An antibody Fv against 7,8-dihydroneopterin aldolase

A glutamate on a loop just beyond the end of a helix was the most distinctive residue of this site on 7,8-dihydroneopterin aldolase, a folate biosynthesis enzyme from Actinomycetes. All structures and binding outcomes described here were computed, and none came from an assay.

Target sequence: MFARHQSASGPTAGRGVRSEHTGAESVRPVRPARRDVIRLMGISAVGHHGVFEAEKREGQPFAVDVVMHVDVAEAAATDDLTKTVNYAEVGDLVAGFIMGEPFDLIETLADRIAGTILQTQPLAGTVEVTVHKPQAPLPHEFHDVQVTVVRDRADLEASR

Starting design: VH: QVQLQESGGGLVNLGGSMTLSCVASGFTFFIAAMSWVRQTPEKTLELVAAIGQFGRRTYYPDTLKGRVTISRDNAKKTLYLQMSSLNFEDTALYYCARFSFLLSSLAYWGQGTTVTVSS VL: DIELTQSPPSLPVSLGDQVSISCRSSQSFPDFLGNIYLHWYLQKPGQSPKLVIYKLSNRFSGVPDRFSGSGSGTDFTLKISRVAAEDLGLYFCSQSYKVSITFGSGTKLEIK

A model of the two together, with the target as the first chain:
Amino acid sequence: MFARHQSASGPTAGRGVRSEHTGAESVRPVRPARRDVIRLMGISAVGHHGVFEAEKREGQPFAVDVVMHVDVAEAAATDDLTKTVNYAEVGDLVAGFIMGEPFDLIETLADRIAGTILQTQPLAGTVEVTVHKPQAPLPHEFHDVQVTVVRDRADLEASR
Amino acid sequence: QVQLQESGGGLVNLGGSMTLSCVASGFTFFIAAMSWVRQTPEKTLELVAAIGQFGRRTYYPDTLKGRVTISRDNAKKTLYLQMSSLNFEDTALYYCARFSFLLSSLAYWGQGTTVTVSS
Amino acid sequence: DIELTQSPPSLPVSLGDQVSISCRSSQSFPDFLGNIYLHWYLQKPGQSPKLVIYKLSNRFSGVPDRFSGSGSGTDFTLKISRVAAEDLGLYFCSQSYKVSITFGSGTKLEIK
Repeated sequence: MFARHQSASGPTAGRGVRSEHTGAESVRPVRPARRDVIRLMGISAVGHHGVFEAEKREGQPFAVDVVMHVDVAEAAATDDLTKTVNYAEVGDLVAGFIMGEPFDLIETLADRIAGTILQTQPLAGTVEVTVHKPQAPLPHEFHDVQVTVVRDRADLEASR
Repeated sequence: QVQLQESGGGLVNLGGSMTLSCVASGFTFFIAAMSWVRQTPEKTLELVAAIGQFGRRTYYPDTLKGRVTISRDNAKKTLYLQMSSLNFEDTALYYCARFSFLLSSLAYWGQGTTVTVSS
Repeated sequence: DIELTQSPPSLPVSLGDQVSISCRSSQSFPDFLGNIYLHWYLQKPGQSPKLVIYKLSNRFSGVPDRFSGSGSGTDFTLKISRVAAEDLGLYFCSQSYKVSITFGSGTKLEIK
């Protein structure tokens, strides 16, 4: 087991429950979700996403960051690969979205990547996907254009 | 384990038509780009068709355009190749292959299905 | 399309030999980042092609380190430092620079 942030013996009865003993029963607190994350940062390739024909034809560099919220306690305790997210598969699918069939909007690209990660990695609870388009065809001087989407399993269900 | 199983080959008459199928398992099919590659009796390998993961983009060699069609059914995890106006040069072993974007190559191949064109 | 010419078409060897197979392209094909999408496949008798080397010099998973790929411009080489019995078969180079994937004509690696 890796380090924990929480305590197991809080006396606080949520919602103002008085702790007088309706019998000797202890309140079993719902353990808060762990705050563990797995990050895949800077997955980069040439892609053809954009609304302009020159973008679709010539392509440009894109990068994608993925942050997956997942409880890794069981995987760490058992050293069992099946108890965590398969980040090699996530890397492959992200690269395939970057290099594959283009979208007009990087908002769409980010949304589809997040949805596909949730669909293929059932242990991920919340996924944050950031798409970087540093050479976006804008008339201004800038360092980067980014879109971040945050999706959870409720978002996956609503989109079905 | 990536598995690709081709079917639908066999003997076909000159000028005829046929459809090949490839059933996929062991990977997430709807995010994978796919291809058909054939091997002639002389052992030459030729790309026949390629399709993007969403089915919106296809590629055909100029010599085959107009008489081959690649398609996919992501719900059935199945890739298709329709061929028409078959000639003797179409006699070959037809492979279903998965393109790996990370490796930038056809990394996984099926066992193939044989098409024989006769008169 | 990028044409690939392999040589030799047949390469008789003894086990333990060091061998080289040549592939030449009709033009150079680096992408914007300098990547060269030149790959090598081995097809053993009765089997489908198997990826050996991808993107010029990278060994595919499970491929022994006696295999190495190299090249520049239009000239590419697959080297096997000590040929083993499981290395025998038909070798193809392939390119995937654009949507048009092409293959070399093949080199048969065989005993004697």

Binder residues carry a VH or VL prefix, and unprefixed residues belong to the target. Numbering runs sequentially along each chain, without an antibody scheme.

In the starting model, CDR-H2 surrounded that glutamate, E101, with backbone hydrogen bonds and a salt bridge from VH R56. CDR-H3 lay against the preceding helix, CDR-H1 reached L93 and T116, and CDR-L1 touched a strand at V46. Each mutant was made from, and compared with, the best design so far, called the reference.

1. VH R56H, in CDR-H2, was predicted to leave binding about the same. The arginine had formed a salt bridge with E101. Histidine substituted a hydrogen bond while keeping the backbone hydrogen bond and the close packing, which suggested that the ion pair was replaceable. The starting design remained the reference.

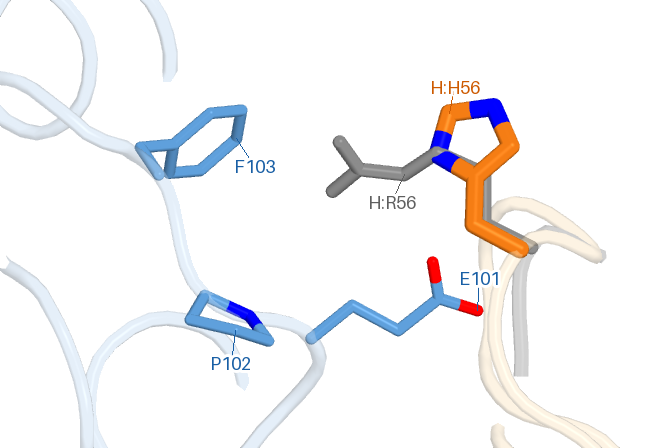
VH R56H is shown near target E101, P102 and F103, with the old side chain gray, the new one orange and the target residues blue. The close-ups each come from a single predicted structure, whose polar contacts are dashed; some don't hold up in repeat predictions, and the text doesn't count them.

2. Combining VH G55P in CDR-H2 with VL F32Y in CDR-L1 was expected to hurt binding badly. The glycine backbone had hydrogen-bonded to E101, whereas proline merely rested against it. The phenylalanine had only grazed E58 and G59, while tyrosine lay against V46 and P61 and hydrogen-bonded to Q135. The Fv shifted, gaining contacts with E89, D92 and T120 but losing others, including the hydrogen bonds from VH Q53 to G96 and VH F54 to E101. Proline lacks an amide hydrogen and may have disturbed the loop, although neither replacement was tested alone.

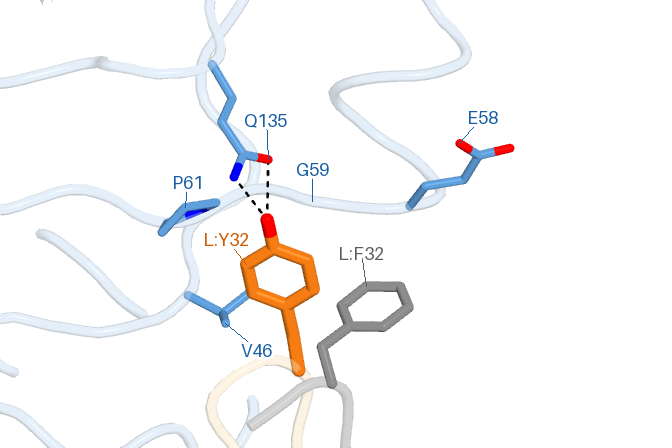
VL F32Y is shown with target V46, E58, G59, P61 and Q135.

3. VH G52L with VH R56K made no appreciable difference to predicted binding. Leucine reached G100 and E101, where glycine had made only marginal contact. Lysine kept the backbone hydrogen bond to E101 but did not reproduce the salt bridge. Nearby, VH F54 lost F103 and VH F101 lost G100, while VH F30 gained T120. These gains and losses may have cancelled, and the pair was not kept.

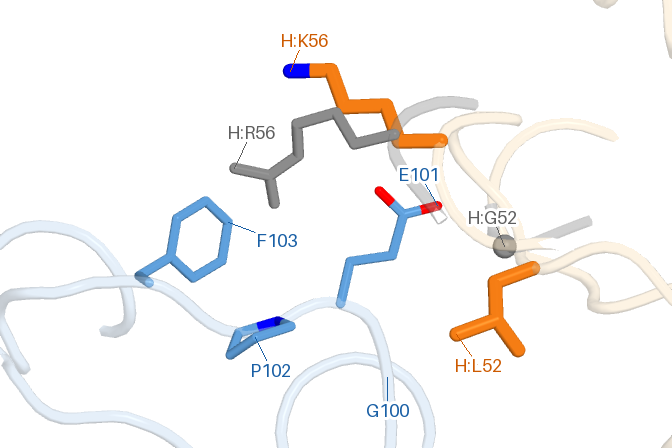
VH R56K and VH G52L appear beside target G100, E101, P102 and F103.

4. VH F101L, in CDR-H3, was predicted to diminish binding sharply. The phenylalanine had covered G96, M99 and G100 at the end of the helix, and with leucine the Fv could not be placed reliably. Glycines leave the backbone exposed, and a broad, flat ring probably covered that surface better than a branched side chain could. Phenylalanine stayed.

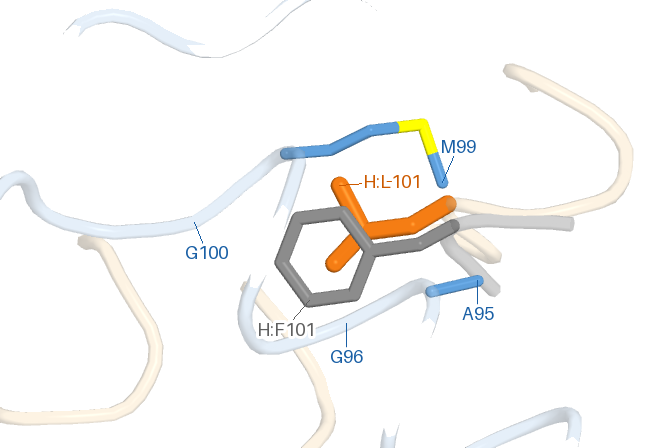
VH F101L is drawn with target A95, G96, M99 and G100.

5. The mutant carrying VH F54P and VH R56K was expected to bind about as well as the reference. Proline gave up the ring's contacts with F97, E101 and F103, along with the backbone hydrogen bond, and lysine scarcely reached E101. VH Q53 also lost its bond to G96. New backbone hydrogen bonds from VH T28 to E89 and VH F101 to D92 may have compensated. The reference stood, but much of the CDR-H2 contact appeared dispensable.

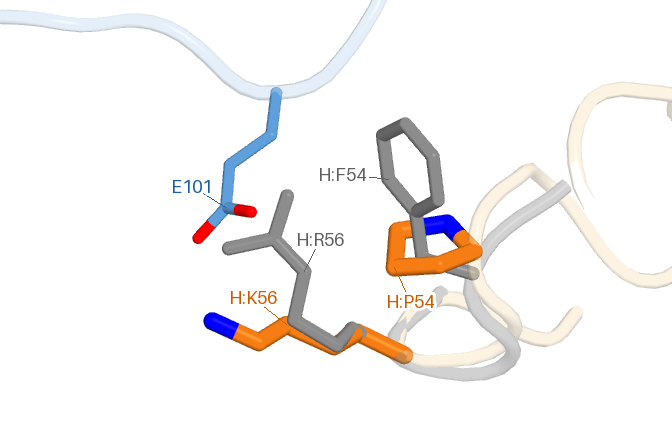
VH F54P and VH R56K are shown at target E101, with the old binder superimposed on the new pose.

6. VH T28H, in CDR-H1, was expected neither to help nor to hurt. Threonine had just brushed T120, while the larger histidine settled against both E89 and T120. VH F30 also gained T120, and the backbone of VH F101 bonded to D92. The contacts did not explain why these additions brought no benefit, and threonine was retained.

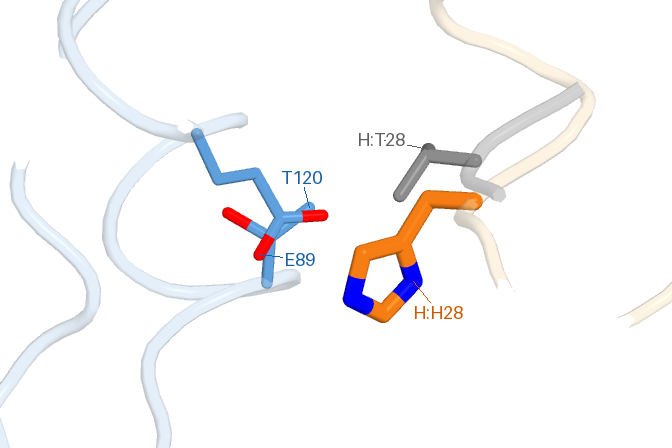
VH T28H is shown with target E89 and T120.

7. Together, VH F54W and VL L33W were predicted to diminish binding. The VH tryptophan kept the contacts with F97, E101 and F103 but lost the backbone hydrogen bond to E101. The VL tryptophan exchanged leucine's contact with V46 for S44, A45 and P61. Either bulky indole could have fitted less comfortably than the side chain it replaced, so the cost could not be assigned. Both were dropped.

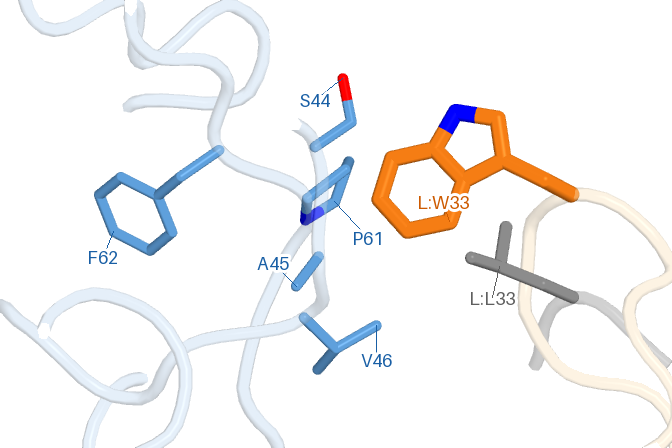
VL L33W appears with target S44, A45, V46, P61 and F62.

8. VH F54S was predicted to boost binding. Serine surrendered the aromatic contacts with F97 and F103 and stayed only faintly in touch with E101. The backbone bonds from VH G55 and VH R56 to E101 disappeared too. In return, VH R57 traded contact with P102 for a hydrogen bond to the G100 backbone, VH F30 reached T120, and VH I31 reached E89. A small, flexible residue may have let the Fv settle better against the helices, though the contacts alone did not make the gain obvious. This mutant became the reference.

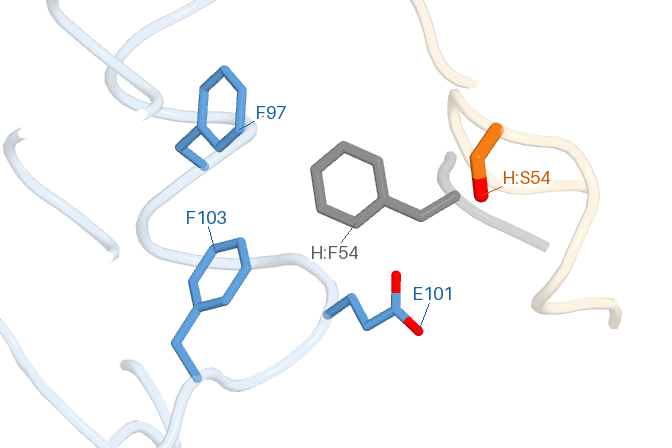
VH F54S is drawn beside target F97, E101 and F103.

9. VL F32R was expected to help, and it was carried forward. In the reference, the phenylalanine now lay against V46, G59 and Q60. Arginine replaced that packing with a hydrogen bond to the backbone of G59, and the neighbouring VL L33 gained contact with V46. A loop carbonyl is a natural partner for arginine, but the benefit could equally have come from removing the ring and making room for VL L33.

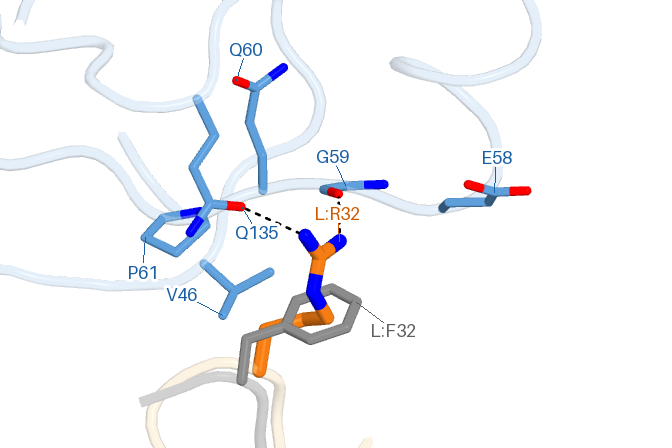
VL F32R is shown among target V46, E58, G59, Q60, P61 and Q135.

10. Pairing VH F101Y with VL D31V was predicted to diminish binding greatly. Tyrosine preserved what phenylalanine had been doing, with a backbone hydrogen bond to D92 and packing along D92, A95, G96 and M99. Valine lost the aspartate's contact with V46. The pose moved, separating VL R32 from G59, VL L33 from P61 and VH F30 from Q119. Most of the visible damage lay in CDR-L1, but a cost from burying the tyrosine hydroxyl could not be excluded. Neither replacement was kept.

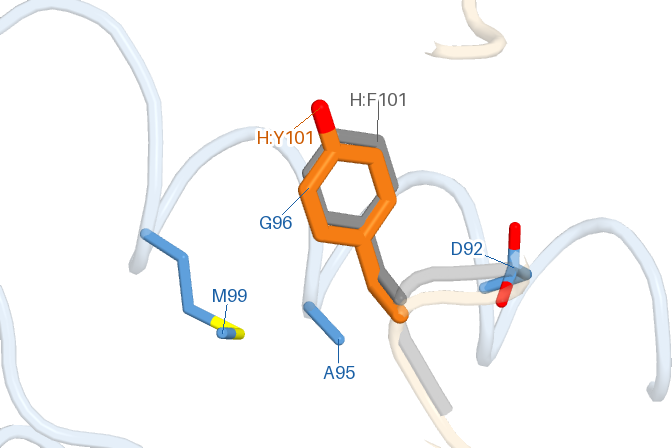
VH F101Y is drawn against target D92, A95, G96 and M99.

11. VH S100I in CDR-H3, together with VL R32L, was predicted to boost binding, and both entered the reference. Serine had hydrogen-bonded to D92, which isoleucine hardly touched, and the salt bridge from VH R98 to D92 also vanished. Leucine exchanged the arginine's bond to G59 for packing against V46 and Q60. Its nonpolar side chain plausibly suited V46, and the lost polar bonds may have barely repaid the cost of shedding water. The contributions of the two replacements were not separated.

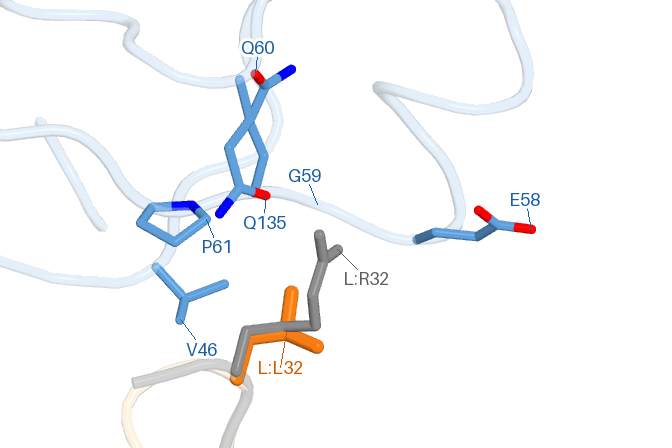
VL R32L appears with target V46, E58, G59, Q60, P61 and Q135.

12. With VH I100N and VH L103Q, predicted binding was essentially unchanged, and the reference stood. Asparagine, like isoleucine, only skimmed D92, and neither leucine nor glutamine at VH 103 engaged the target consistently. This tolerance of polar side chains hinted that the previous gain owed more to VL L32 than to VH I100.

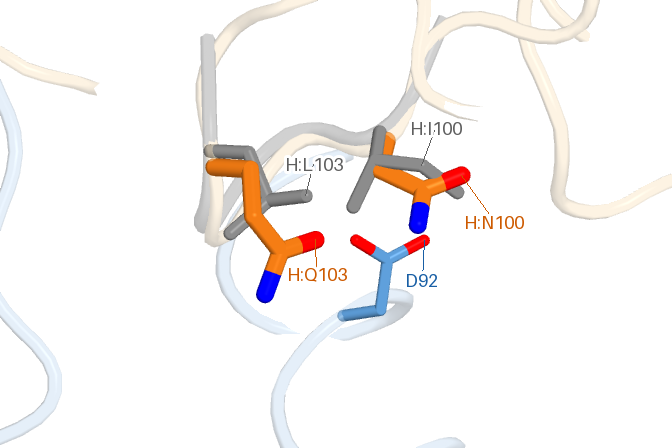
VH I100N and VH L103Q are shown near target D92.

13. VH F101G plus VL L33Y was expected to hurt severely. The phenylalanine had stretched along the helix from D92 to M99, and the leucine had covered S44, A45, V46 and P61. The mutant gave no dependable model of the complex and was discarded. Removing the VH ring was the likelier cause, given the earlier result with leucine there, though the VL tyrosine may have contributed.

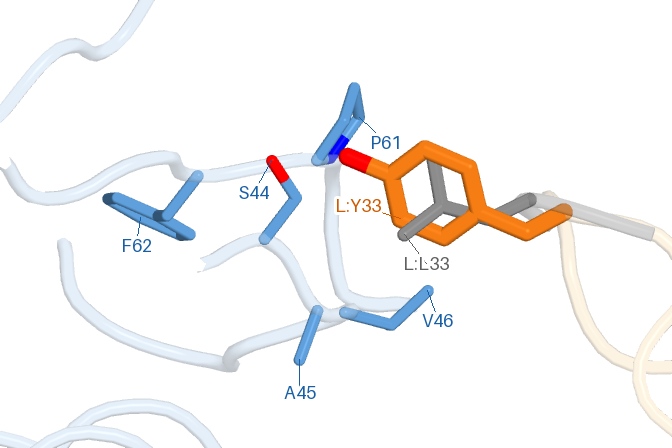
VL L33Y is drawn with target S44, A45, V46, P61 and F62.

14. VH I31D, in CDR-H1, was predicted to diminish binding by a wide margin. Isoleucine had nestled against E89 and L93, whereas aspartate made only glancing contact with L93, T116 and T120. VH T28 lost its hydrogen bond to E89, and VH F30 lost T116. A carboxylate was probably a poor match for both the nonpolar L93 and the acidic E89. Isoleucine was retained.

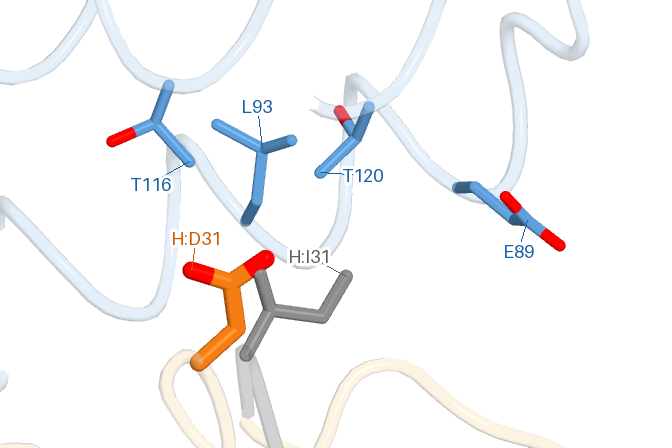
VH I31D is shown with target E89, L93, T116 and T120.

The best design was mutant 11, which carried VH F54S, VH S100I and VL F32L, the last reached by way of arginine. It was predicted to bind far better than the starting Fv, and its interface was modelled with confidence.

Final design: VH: QVQLQESGGGLVNLGGSMTLSCVASGFTFFIAAMSWVRQTPEKTLELVAAIGQSGRRTYYPDTLKGRVTISRDNAKKTLYLQMSSLNFEDTALYYCARFIFLLSSLAYWGQGTTVTVSS VL: DIELTQSPPSLPVSLGDQVSISCRSSQSFPDLLGNIYLHWYLQKPGQSPKLVIYKLSNRFSGVPDRFSGSGSGTDFTLKISRVAAEDLGLYFCSQSYKVSITFGSGTKLEIK

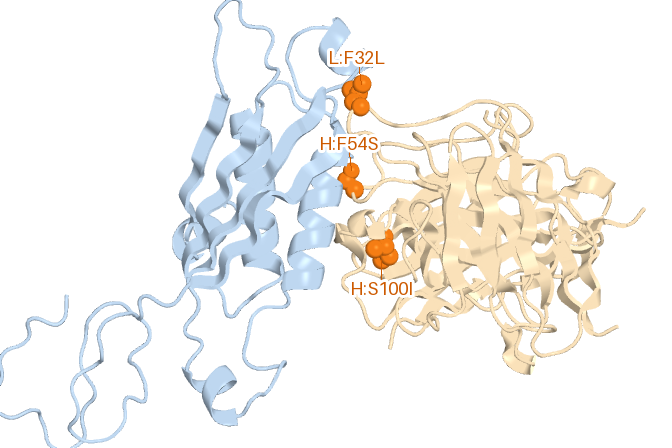
The whole final complex is shown with the target pale blue, the binder pale orange and the side chains that differ from the start as orange spheres.

For this target, the predictions favored a binder built around nonpolar contact with the helices. The clearest preferences were phenylalanine at VH 101, lying over D92, A95, G96 and M99, and isoleucine rather than aspartate at VH 31, beside E89 and L93. VH F30 and VH L102 extended that surface, and VH T28 and VH Q53 added hydrogen bonds, although of these only VH 28 was varied. On the strands around V46, the favored arrangement had leucines at VL 32 and VL 33, with VL D31 retained.

Near E101, the models preferred a small serine at VH 54 to an aromatic ring, and they tolerated loss of the VH R56 salt bridge. They argued most directly against removing the ring at VH 101 or placing an acid at VH 31. Proline at VH 55, tyrosine at VH 101 or VL 32, valine at VL 31 and large aromatics at VL 33 also looked risky, though each appeared only in a paired replacement.